# Side-chain changes in a minibinder against an Acb2/Tad1 hairpin domain-containing protein

The target was an Acb2/Tad1 hairpin domain-containing protein from Pseudomonadota.

Target sequence: METFTQPKITGYRQLNEEEAALMNEIKAKGVELGELVEKLRQCQGLDARWISIGATDLQTGLMALTRAVAQPTSF

Starting binder sequence: WSARRFHEQLFILLAENGAFGAEGERSLEEAVRAFARQVARNARENRRILREARREGDRELARRARRNLRMLREQREMIREWERRR

Structure prediction before any mutation:
Amino acid sequence: METFTQPKITGYRQLNEEEAALMNEIKAKGVELGELVEKLRQCQGLDARWISIGATDLQTGLMALTRAVAQPTSF
Amino acid sequence: WSARRFHEQLFILLAENGAFGAEGERSLEEAVRAFARQVARNARENRRILREARREGDRELARRARRNLRMLREQREMIREWERRR
């Protein structure tokens, strides 16, 4: 499992240790989901179009989760 | 386009393509290119699905493909803005 390392672009908010760990978790789950999608694509008899719809949805969802960590909100 | 929105979108792109967890030589430019390739592939697949769903009268599949294409257009616009500001 890869350890999160924030990009070297200046001006970005520095993530704290907890936030970095959450990014690593999201990436790890994204890898697992990508493997599942590939497994489904290789199965015979499944609906390839709905698999592609689902894969795009998951990608968009992972981006949203990443954004949530990078811009955490507290009240 | 604000600086805050640019940073949020870039951050999302980097996280999606693993730039935050990668040890080694992966640059931001490489991460953005990988993301751009993925967005382009997804757009091609969803456009094909939309055409087929409409031809078959499958309204739910068409609706889902249209929604995905809207999201992918936004992602593509983010990438284009990043390219202009480099």
């Amino acid at each position: 499992m890869e350890t999160f390392t924030q990009p070297k672009i200046t001006g970005y908010r520095q993530l704290n240790e907890e936030e970095a760990a959450l990014m690593n978790e999201i990436k790890a789950k994204g890898v697992e989901l990508g493997e599942l999608v590939e497994k489904l694509r290789q199965c015979q008899g499944l609906d390839a179009r709905w698999i592609s719809i689902g894969a795009t949805d998951l990608q968009t969802g992972l981006m949203a989760l990443t954004r949530a960590v990078a811009q955490p909100t507290s009240f | 386009w604000s600086a805050r929105r640019f940073h949020e979108q870039l951050f999302i792109l980097l996280a999606e393509n693993g730039a935050f967890g990668a040890e080694g030589e992966r640059s931001l430019e490489e991460a953005v290119r990988a993301f751009a390739r993925q967005v382009a592939r997804n757009a091609r697949e969803n456009r094909r699905i939309l055409r087929e769903a409409r031809r078959e009268g499958d309204r739910e599949l068409a609706r889902r493909a249209r929604r995905n294409l809207r999201m992918l257009r936004e992602q593509r616009e983010m990438i284009r803005e990043w390219e202009r500001r480099r």

All structures and binding outcomes described here were predicted by computation, and none came from an experiment.

## Asparagine 46 to methionine

Asn46, in the binder's second helix, made a hydrogen bond to target Thr56. What changing it to methionine did, basically, was boost predicted binding, and this mutant became the parent, the design on which further changes were made.

Met46 lay against target Ser52 and Ile53. The hydrogen bond went, as did the salt bridge from binder Glu45 to target Arg41 and the bond from binder Asn68 to the target's Ile53 backbone. Covering Ile53 with a flexible, nonpolar side chain was probably worth more than polar contacts that compete with water.

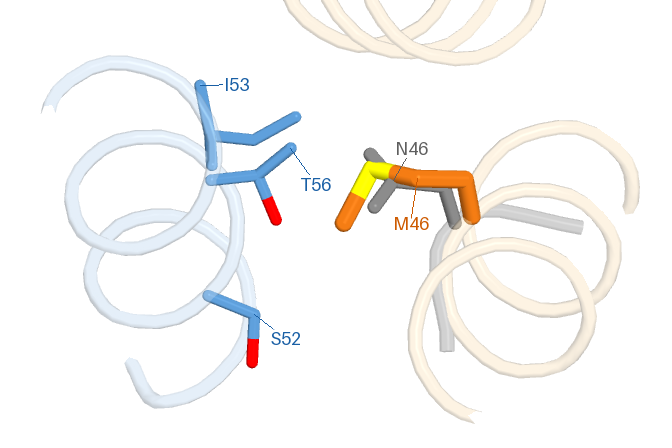
Asparagine 46 to methionine, with the old side chain in gray, the new one in orange, and target Ser52, Ile53 and Thr56 in blue. Each close-up shows one of several predicted models, with close polar atoms joined by dashes; the text follows the consensus of the predictions, so the two can differ.

## Leucine 13 to glutamine

Leu13, in the binder's first helix, had no consistent partner on the target. When glutamine was introduced there, predicted binding declined, so the parent was kept.

Gln13 touched target Phe4, and the binder shifted. Its Asn68 regained the bond to the target's Ile53 backbone, while its Gln38 left target Gln59. The nonpolar leucine may have helped seat the first helix.

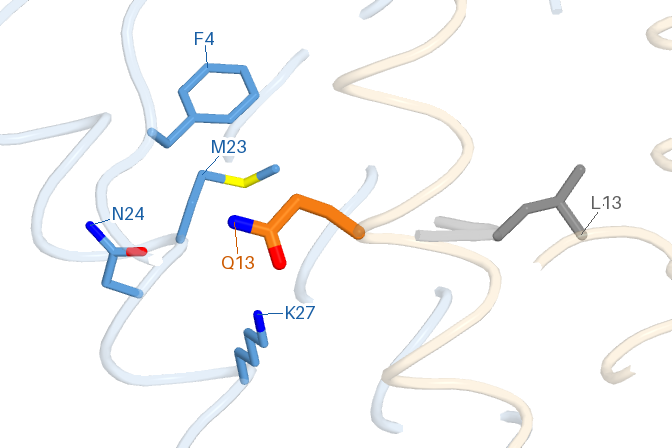
Leucine 13 to glutamine near target Phe4, Met23, Asn24 and Lys27, with the old binder laid onto the new pose.

## Alanine 65 to leucine

Ala65, in the binder's third helix, only grazed target Ile53. When leucine was modeled in its place, the complex was strongly destabilized, and alanine stayed.

Leu65 did reach Ile53, and binder Asn42 met target Thr56. However, binder Leu61 came off target Arg49 and Ile53, and binder Glu60 came off target Trp50. The larger side chain seems to have acted as a wedge in a patch that already fitted closely.

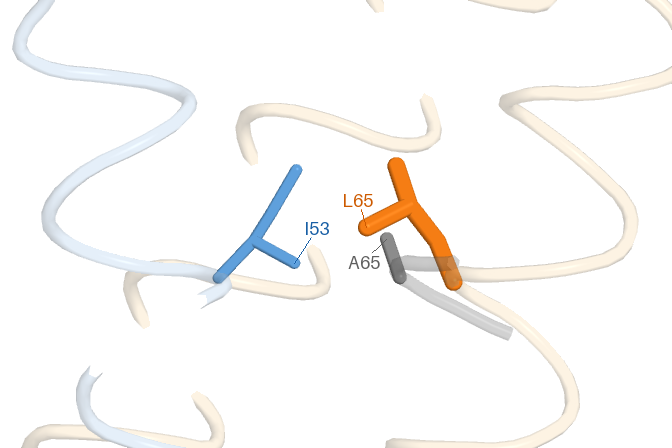
Alanine 65 to leucine beside target Ile53.

## Arginine 64 to histidine

Arg64, also in the binder's third helix, lay across target Trp50 and Ile53 and formed a salt bridge with target Asp57. Against the parent, the histidine mutant likely tied on predicted binding, and it was not taken forward.

His64 still covered Trp50 and Ile53, though the salt bridge was gone and binder Gln38 lost touch with target Gln59. This suggested that covering the patch mattered more than the charge, and that a flat ring could do the job.

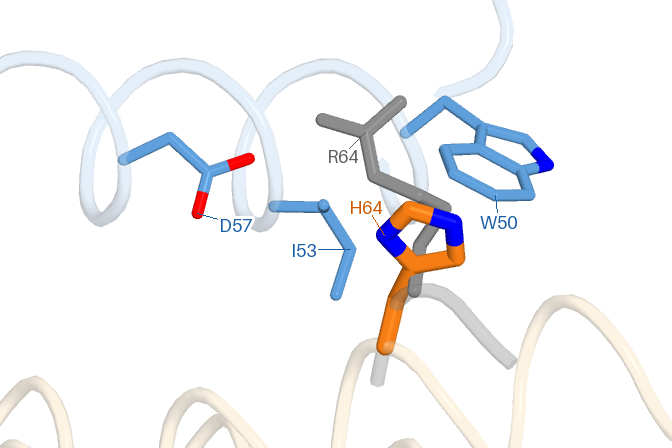
Arginine 64 to histidine with target Trp50, Ile53 and Asp57.

## Histidine 7 to serine

His7, early in the binder's first helix, brushed target Tyr12. Changing it to serine basically left predicted binding as it was, and the parent stood.

Ser7 made only glancing contact with target Tyr12 and Arg13. Farther away, binder Asn68 bonded to the target's Ile53 backbone, and binder Arg67 lost a salt bridge to target Asp57. Position 7 appeared too peripheral for either side chain to contribute much.

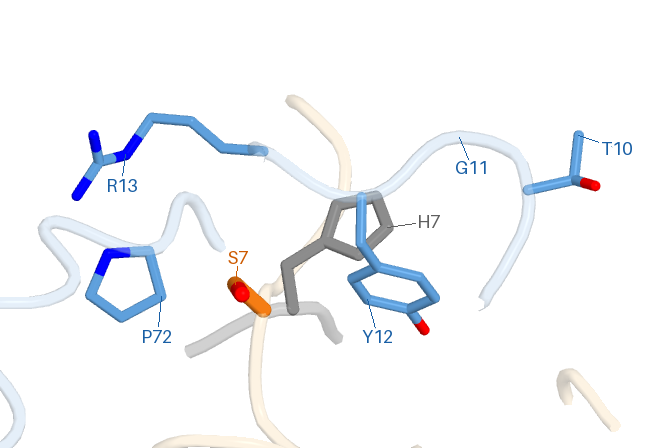
Histidine 7 to serine near target Thr10, Gly11, Tyr12, Arg13 and Pro72.

## Alanine 53 to glutamate

Ala53, in the binder's second helix, was just within reach of target Arg49. When glutamate was introduced, predicted binding held steady, so the change was set aside.

Glu53 formed a salt bridge with Arg49, but binder Glu52 and Glu56 lost theirs. Binder Gln9 and Leu14 picked up target Pro7 and Arg67, respectively, while the binder's Arg41 came near the target's like-charged Arg41. The new acid apparently just took over a partner that was already satisfied.

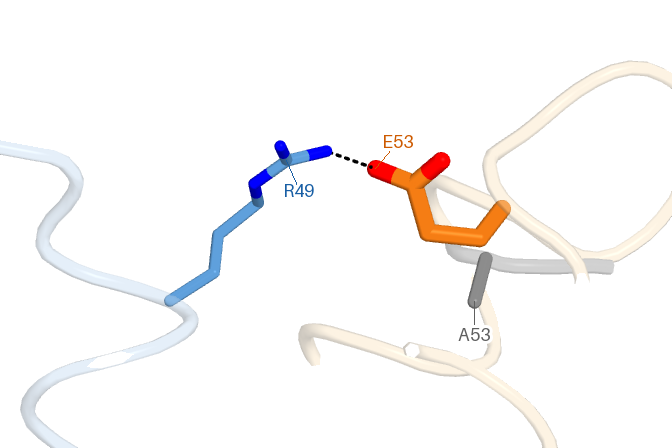
Alanine 53 to glutamate beside target Arg49.

## Asparagine 68 to histidine

In the parent's third helix, Asn68 rested on target Thr56 and hydrogen-bonded to target Asp57. When histidine was modeled there, the complex was greatly destabilized, and the mutant was dropped.

Locally, His68 looked well engaged, touching target Ile53, Thr56 and Asp57 and bonding to both Asp57 and the Ile53 backbone. But the binder moved. Its Leu13 and Glu16 found target Met63 and Thr66, while its loop residue Phe20 lost target Gly34, Leu58 and Gln59. Making room for the ring probably cost more around Phe20 than it gained nearby.

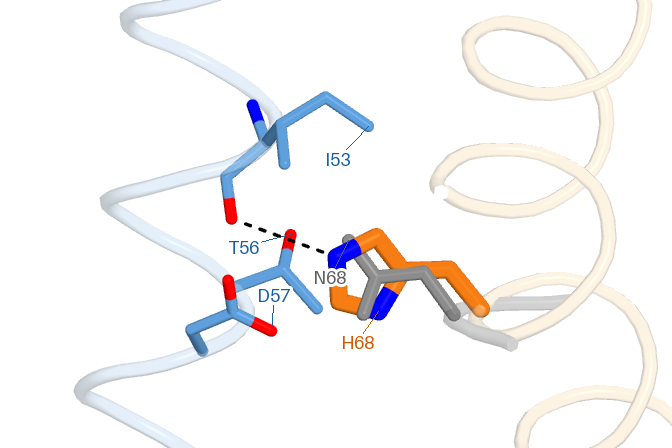
Asparagine 68 to histidine with target Ile53, Thr56 and Asp57.

## Asparagine 68 to serine

The same binder asparagine, with its contacts to target Thr56 and Asp57, was next shortened to serine. Against the parent, this mutant lost heavily on predicted binding, and Asn68 remained.

Ser68 hardly reached target Ile53, Thr56 or Asp57, and the binder again shifted. With both a larger and a smaller polar residue faring badly, asparagine seemed to have the length needed to bond to Asp57 without displacing the binder.

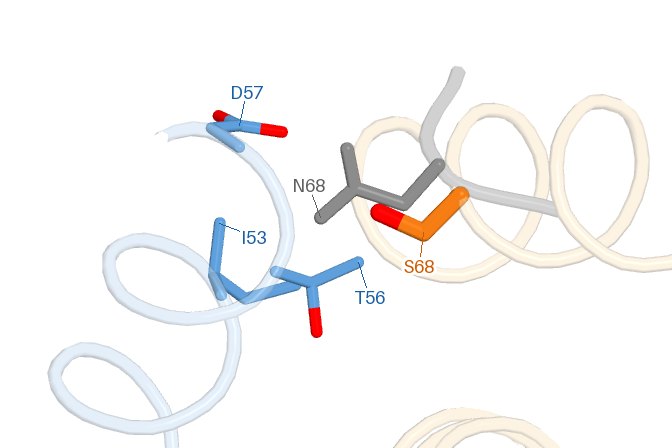
Asparagine 68 to serine with target Ile53, Thr56 and Asp57.

## Glutamate 23 to aspartate

Glu23, in the loop after the binder's first helix, made no lasting target contact. Shortening it to aspartate essentially left computed binding where it was, and the parent was retained.

Asp23 only skimmed target Lys27. Keeping the same charge at the margin of the interface presumably altered little.

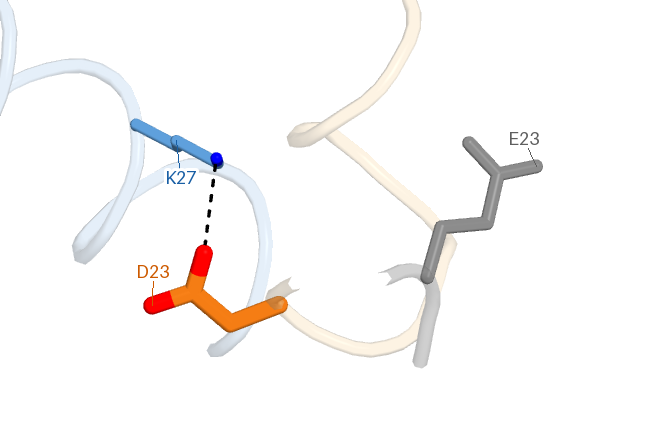
Glutamate 23 to aspartate near target Lys27, with the old binder superposed on the new pose.

## Arginine 4 to glutamate

Arg4, near the start of the binder's first helix, had no regular contact with the target. When glutamate replaced it, predicted binding held level, and the change was not kept.

Glu4 found no partner either, which probably explains why even a charge reversal was tolerated.

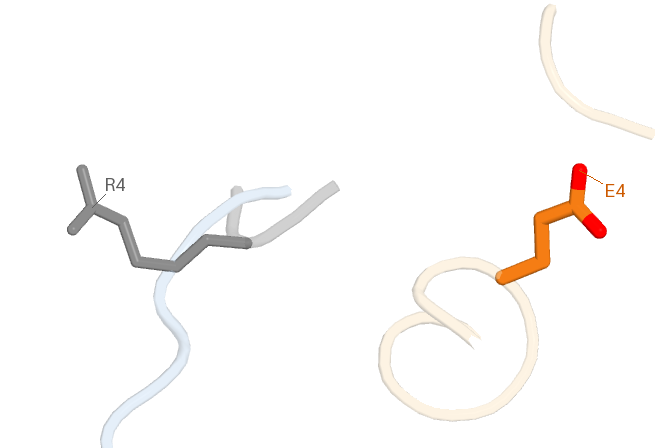
Arginine 4 to glutamate, with the old binder laid onto the new pose and no target residue close enough to draw.

## Glutamate 23 to arginine and glycine 24 to lysine

Neither Glu23 nor Gly24 in the binder's loop held on to the target. When arginine and lysine were modeled there together, the stability of the complex was about the same, so the parent stayed.

Arg23 lightly touched target Lys27, Lys24 remained free, and binder Gln38 slipped off target Gln59. Position 23 had now accepted either charge, which argued against an important pairing with Lys27.

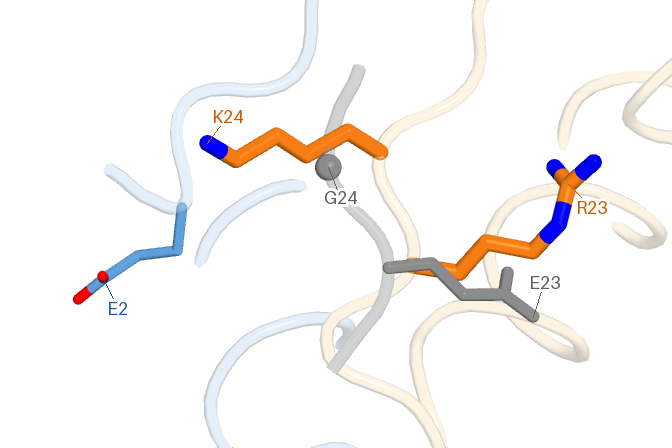
Glutamate 23 to arginine and glycine 24 to lysine, with target Glu2.

## Glutamate 56 to lysine

Glu56, late in the binder's second helix, formed a salt bridge with target Arg49. Against the parent, the lysine mutant likely lost on predicted binding, and it was discarded.

Lys56 put a positive charge close to Arg49. Turning an attraction into a repulsion was the simplest explanation.

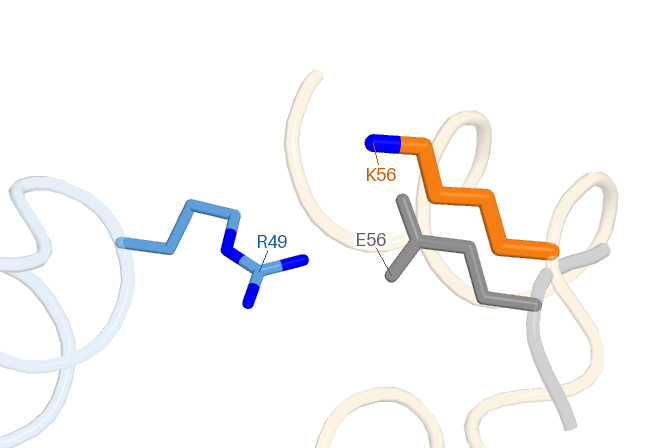
Glutamate 56 to lysine beside target Arg49.

## Glutamine 9 to glutamate and methionine 78 to phenylalanine

Gln9 in the binder's first helix and Met78 in its third both lacked stable target contacts. What the changes to glutamate and phenylalanine did together was reduce predicted binding, and neither was carried forward.

Glu9 formed a salt bridge with target Arg67, while Phe78 found no partner. The binder shifted, bringing its Phe11 to target Leu15 and its Glu16 to target Thr66. Binder Phe20 gave up target Gly34, Leu58 and Gln59 for target Phe4. Unseating Phe20 may again have been the cost, though neither change could be singled out as the cause.

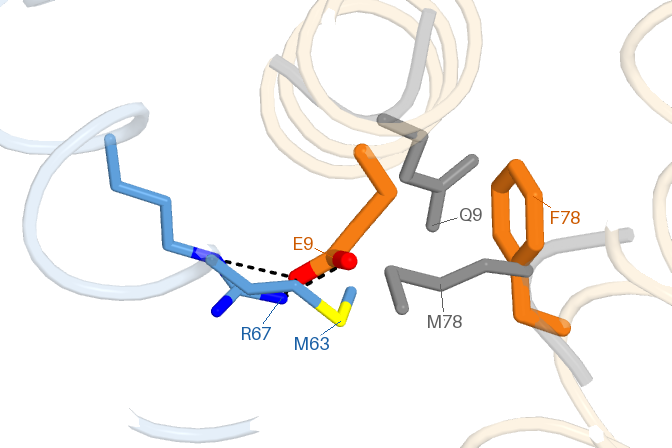
Glutamine 9 to glutamate and methionine 78 to phenylalanine, with target Met63 and Arg67.

## Glutamate 16 to glutamine and arginine 64 to isoleucine

Glu16, in the binder's first helix, had no settled partner, whereas binder Arg64 covered target Trp50 and Ile53 and paired with target Asp57. When glutamine and isoleucine were introduced, predicted binding declined sharply, and the parent was kept.

Gln16 only brushed target Phe4, Pro7 and Lys27. Ile64 still touched Trp50 and Ile53, without the salt bridge. Binder Met78 gained target Met63, but binder Glu60 and Leu61 lost Trp50 and Ile53, respectively. Histidine had shed the same salt bridge at no apparent cost, so that loss alone was an unlikely explanation. Branched isoleucine may have disturbed its neighbors, but a part for Gln16 could not be excluded.

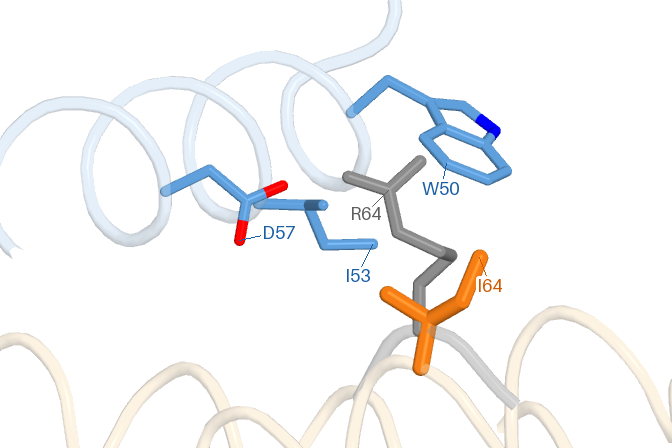
Arginine 64 to isoleucine with target Trp50, Ile53 and Asp57.

## Glutamate 16 to arginine and valine 32 to alanine

Neither binder Glu16 nor Val32, in the binder's second helix, engaged the target consistently. When arginine and alanine were modeled in their places, the complex was stabilized, and this mutant became the parent.

Arg16 lay against target Phe4 and Lys27 and hydrogen-bonded to target Asn24 and the backbone of target Met23, while its own backbone bonded to Lys27. Binder Phe20 also gained target Val37. Ala32 had no target partner. Arginine's reach and hydrogen-bond donors made it the more plausible contributor, but it was never tried alone, and Ala32 could have helped the helices settle.

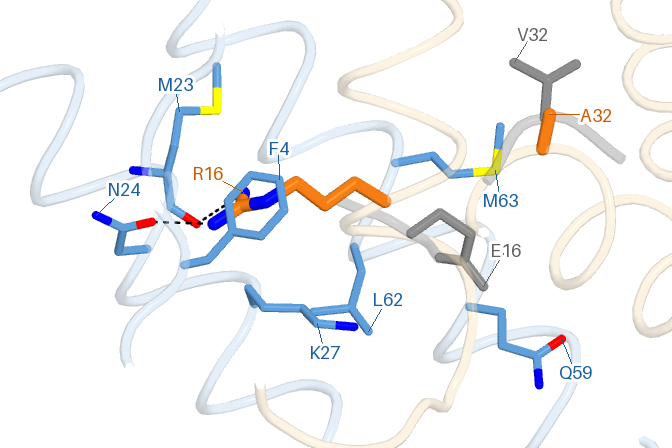
Glutamate 16 to arginine and valine 32 to alanine, with target Phe4, Met23, Asn24, Lys27, Gln59, Leu62 and Met63.

## Leucine 14 to isoleucine and alanine 19 to glycine

In the new parent, first-helix Leu14 sat against target Met63 and Thr66, and loop residue Ala19 grazed target Lys27. Against that parent, the isoleucine and glycine mutant likely lost on predicted binding, and it was not adopted.

Ile14 kept only Thr66, and Gly19 had no persistent contact. The binder shifted, its Leu13 leaving target Met23 and its Arg16 losing target Phe4 and Asn24. Branching nearer the backbone, a more flexible loop, or both may have loosened the first helix.

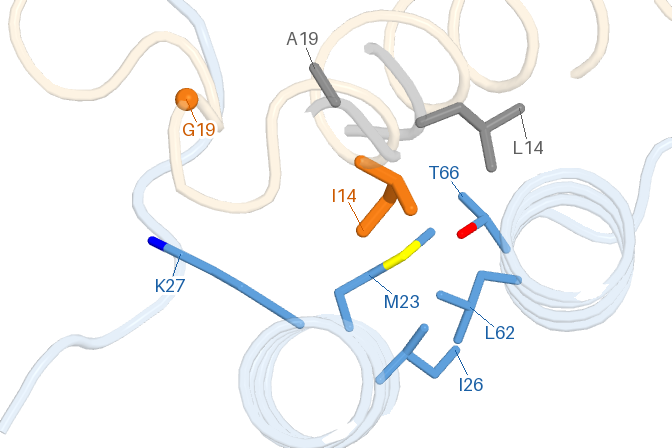
Leucine 14 to isoleucine and alanine 19 to glycine near target Met23, Ile26, Lys27, Leu62 and Thr66, with the old binder laid onto the new pose.

## The final design and what the target wants

The best design carried asparagine 46 to methionine, glutamate 16 to arginine and valine 32 to alanine. Its predicted binding was far better than that of the starting binder, and its interface was modeled with confidence.

Final binder sequence: WSARRFHEQLFILLARNGAFGAEGERSLEEAARAFARQVARNAREMRRILREARREGDRELARRARRNLRMLREQREMIREWERRR

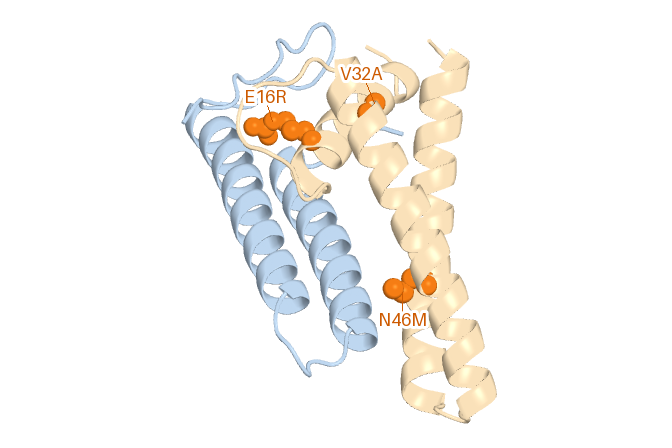
The whole final complex, with the target in pale blue, the binder in pale orange and the side chains that differ from the start as orange spheres.

Along the target helix from Arg49 to Asp57, the predictions favored nonpolar cover bordered by matching charges. Binder Met46, Ile49 and Leu61 supplied the cover, and Glu52 and Glu56 paired with target Arg49. Binder position 64 accepted arginine or histidine over target Trp50 and Ile53, position 65 did better small, and position 68 did best as asparagine bonded to target Asp57.

Elsewhere, they favored keeping the ring of binder Phe20 seated among target Leu33, Gly34, Val37, Ala55, Leu58, Gln59 and Leu62. In the binder's first helix, the preferred design had leucines at 13 and 14 against target Met23 and Met63, Arg16 reaching target Asn24, and Asn17 bonded to target Thr66. Binder Gln38 and Asn42 added hydrogen bonds to target Gln59. Several of these residues, including Phe20, were never changed, so their importance was inferred from contacts.

The changes tried at binder positions 4, 7, 23, 24 and 53 made little predicted difference. The predictions disfavored a positive charge facing target Arg49, glutamine at binder position 13, extra bulk at 65, a different size at 68, and new contacts gained while pulling binder Phe20 or Leu61 from their places.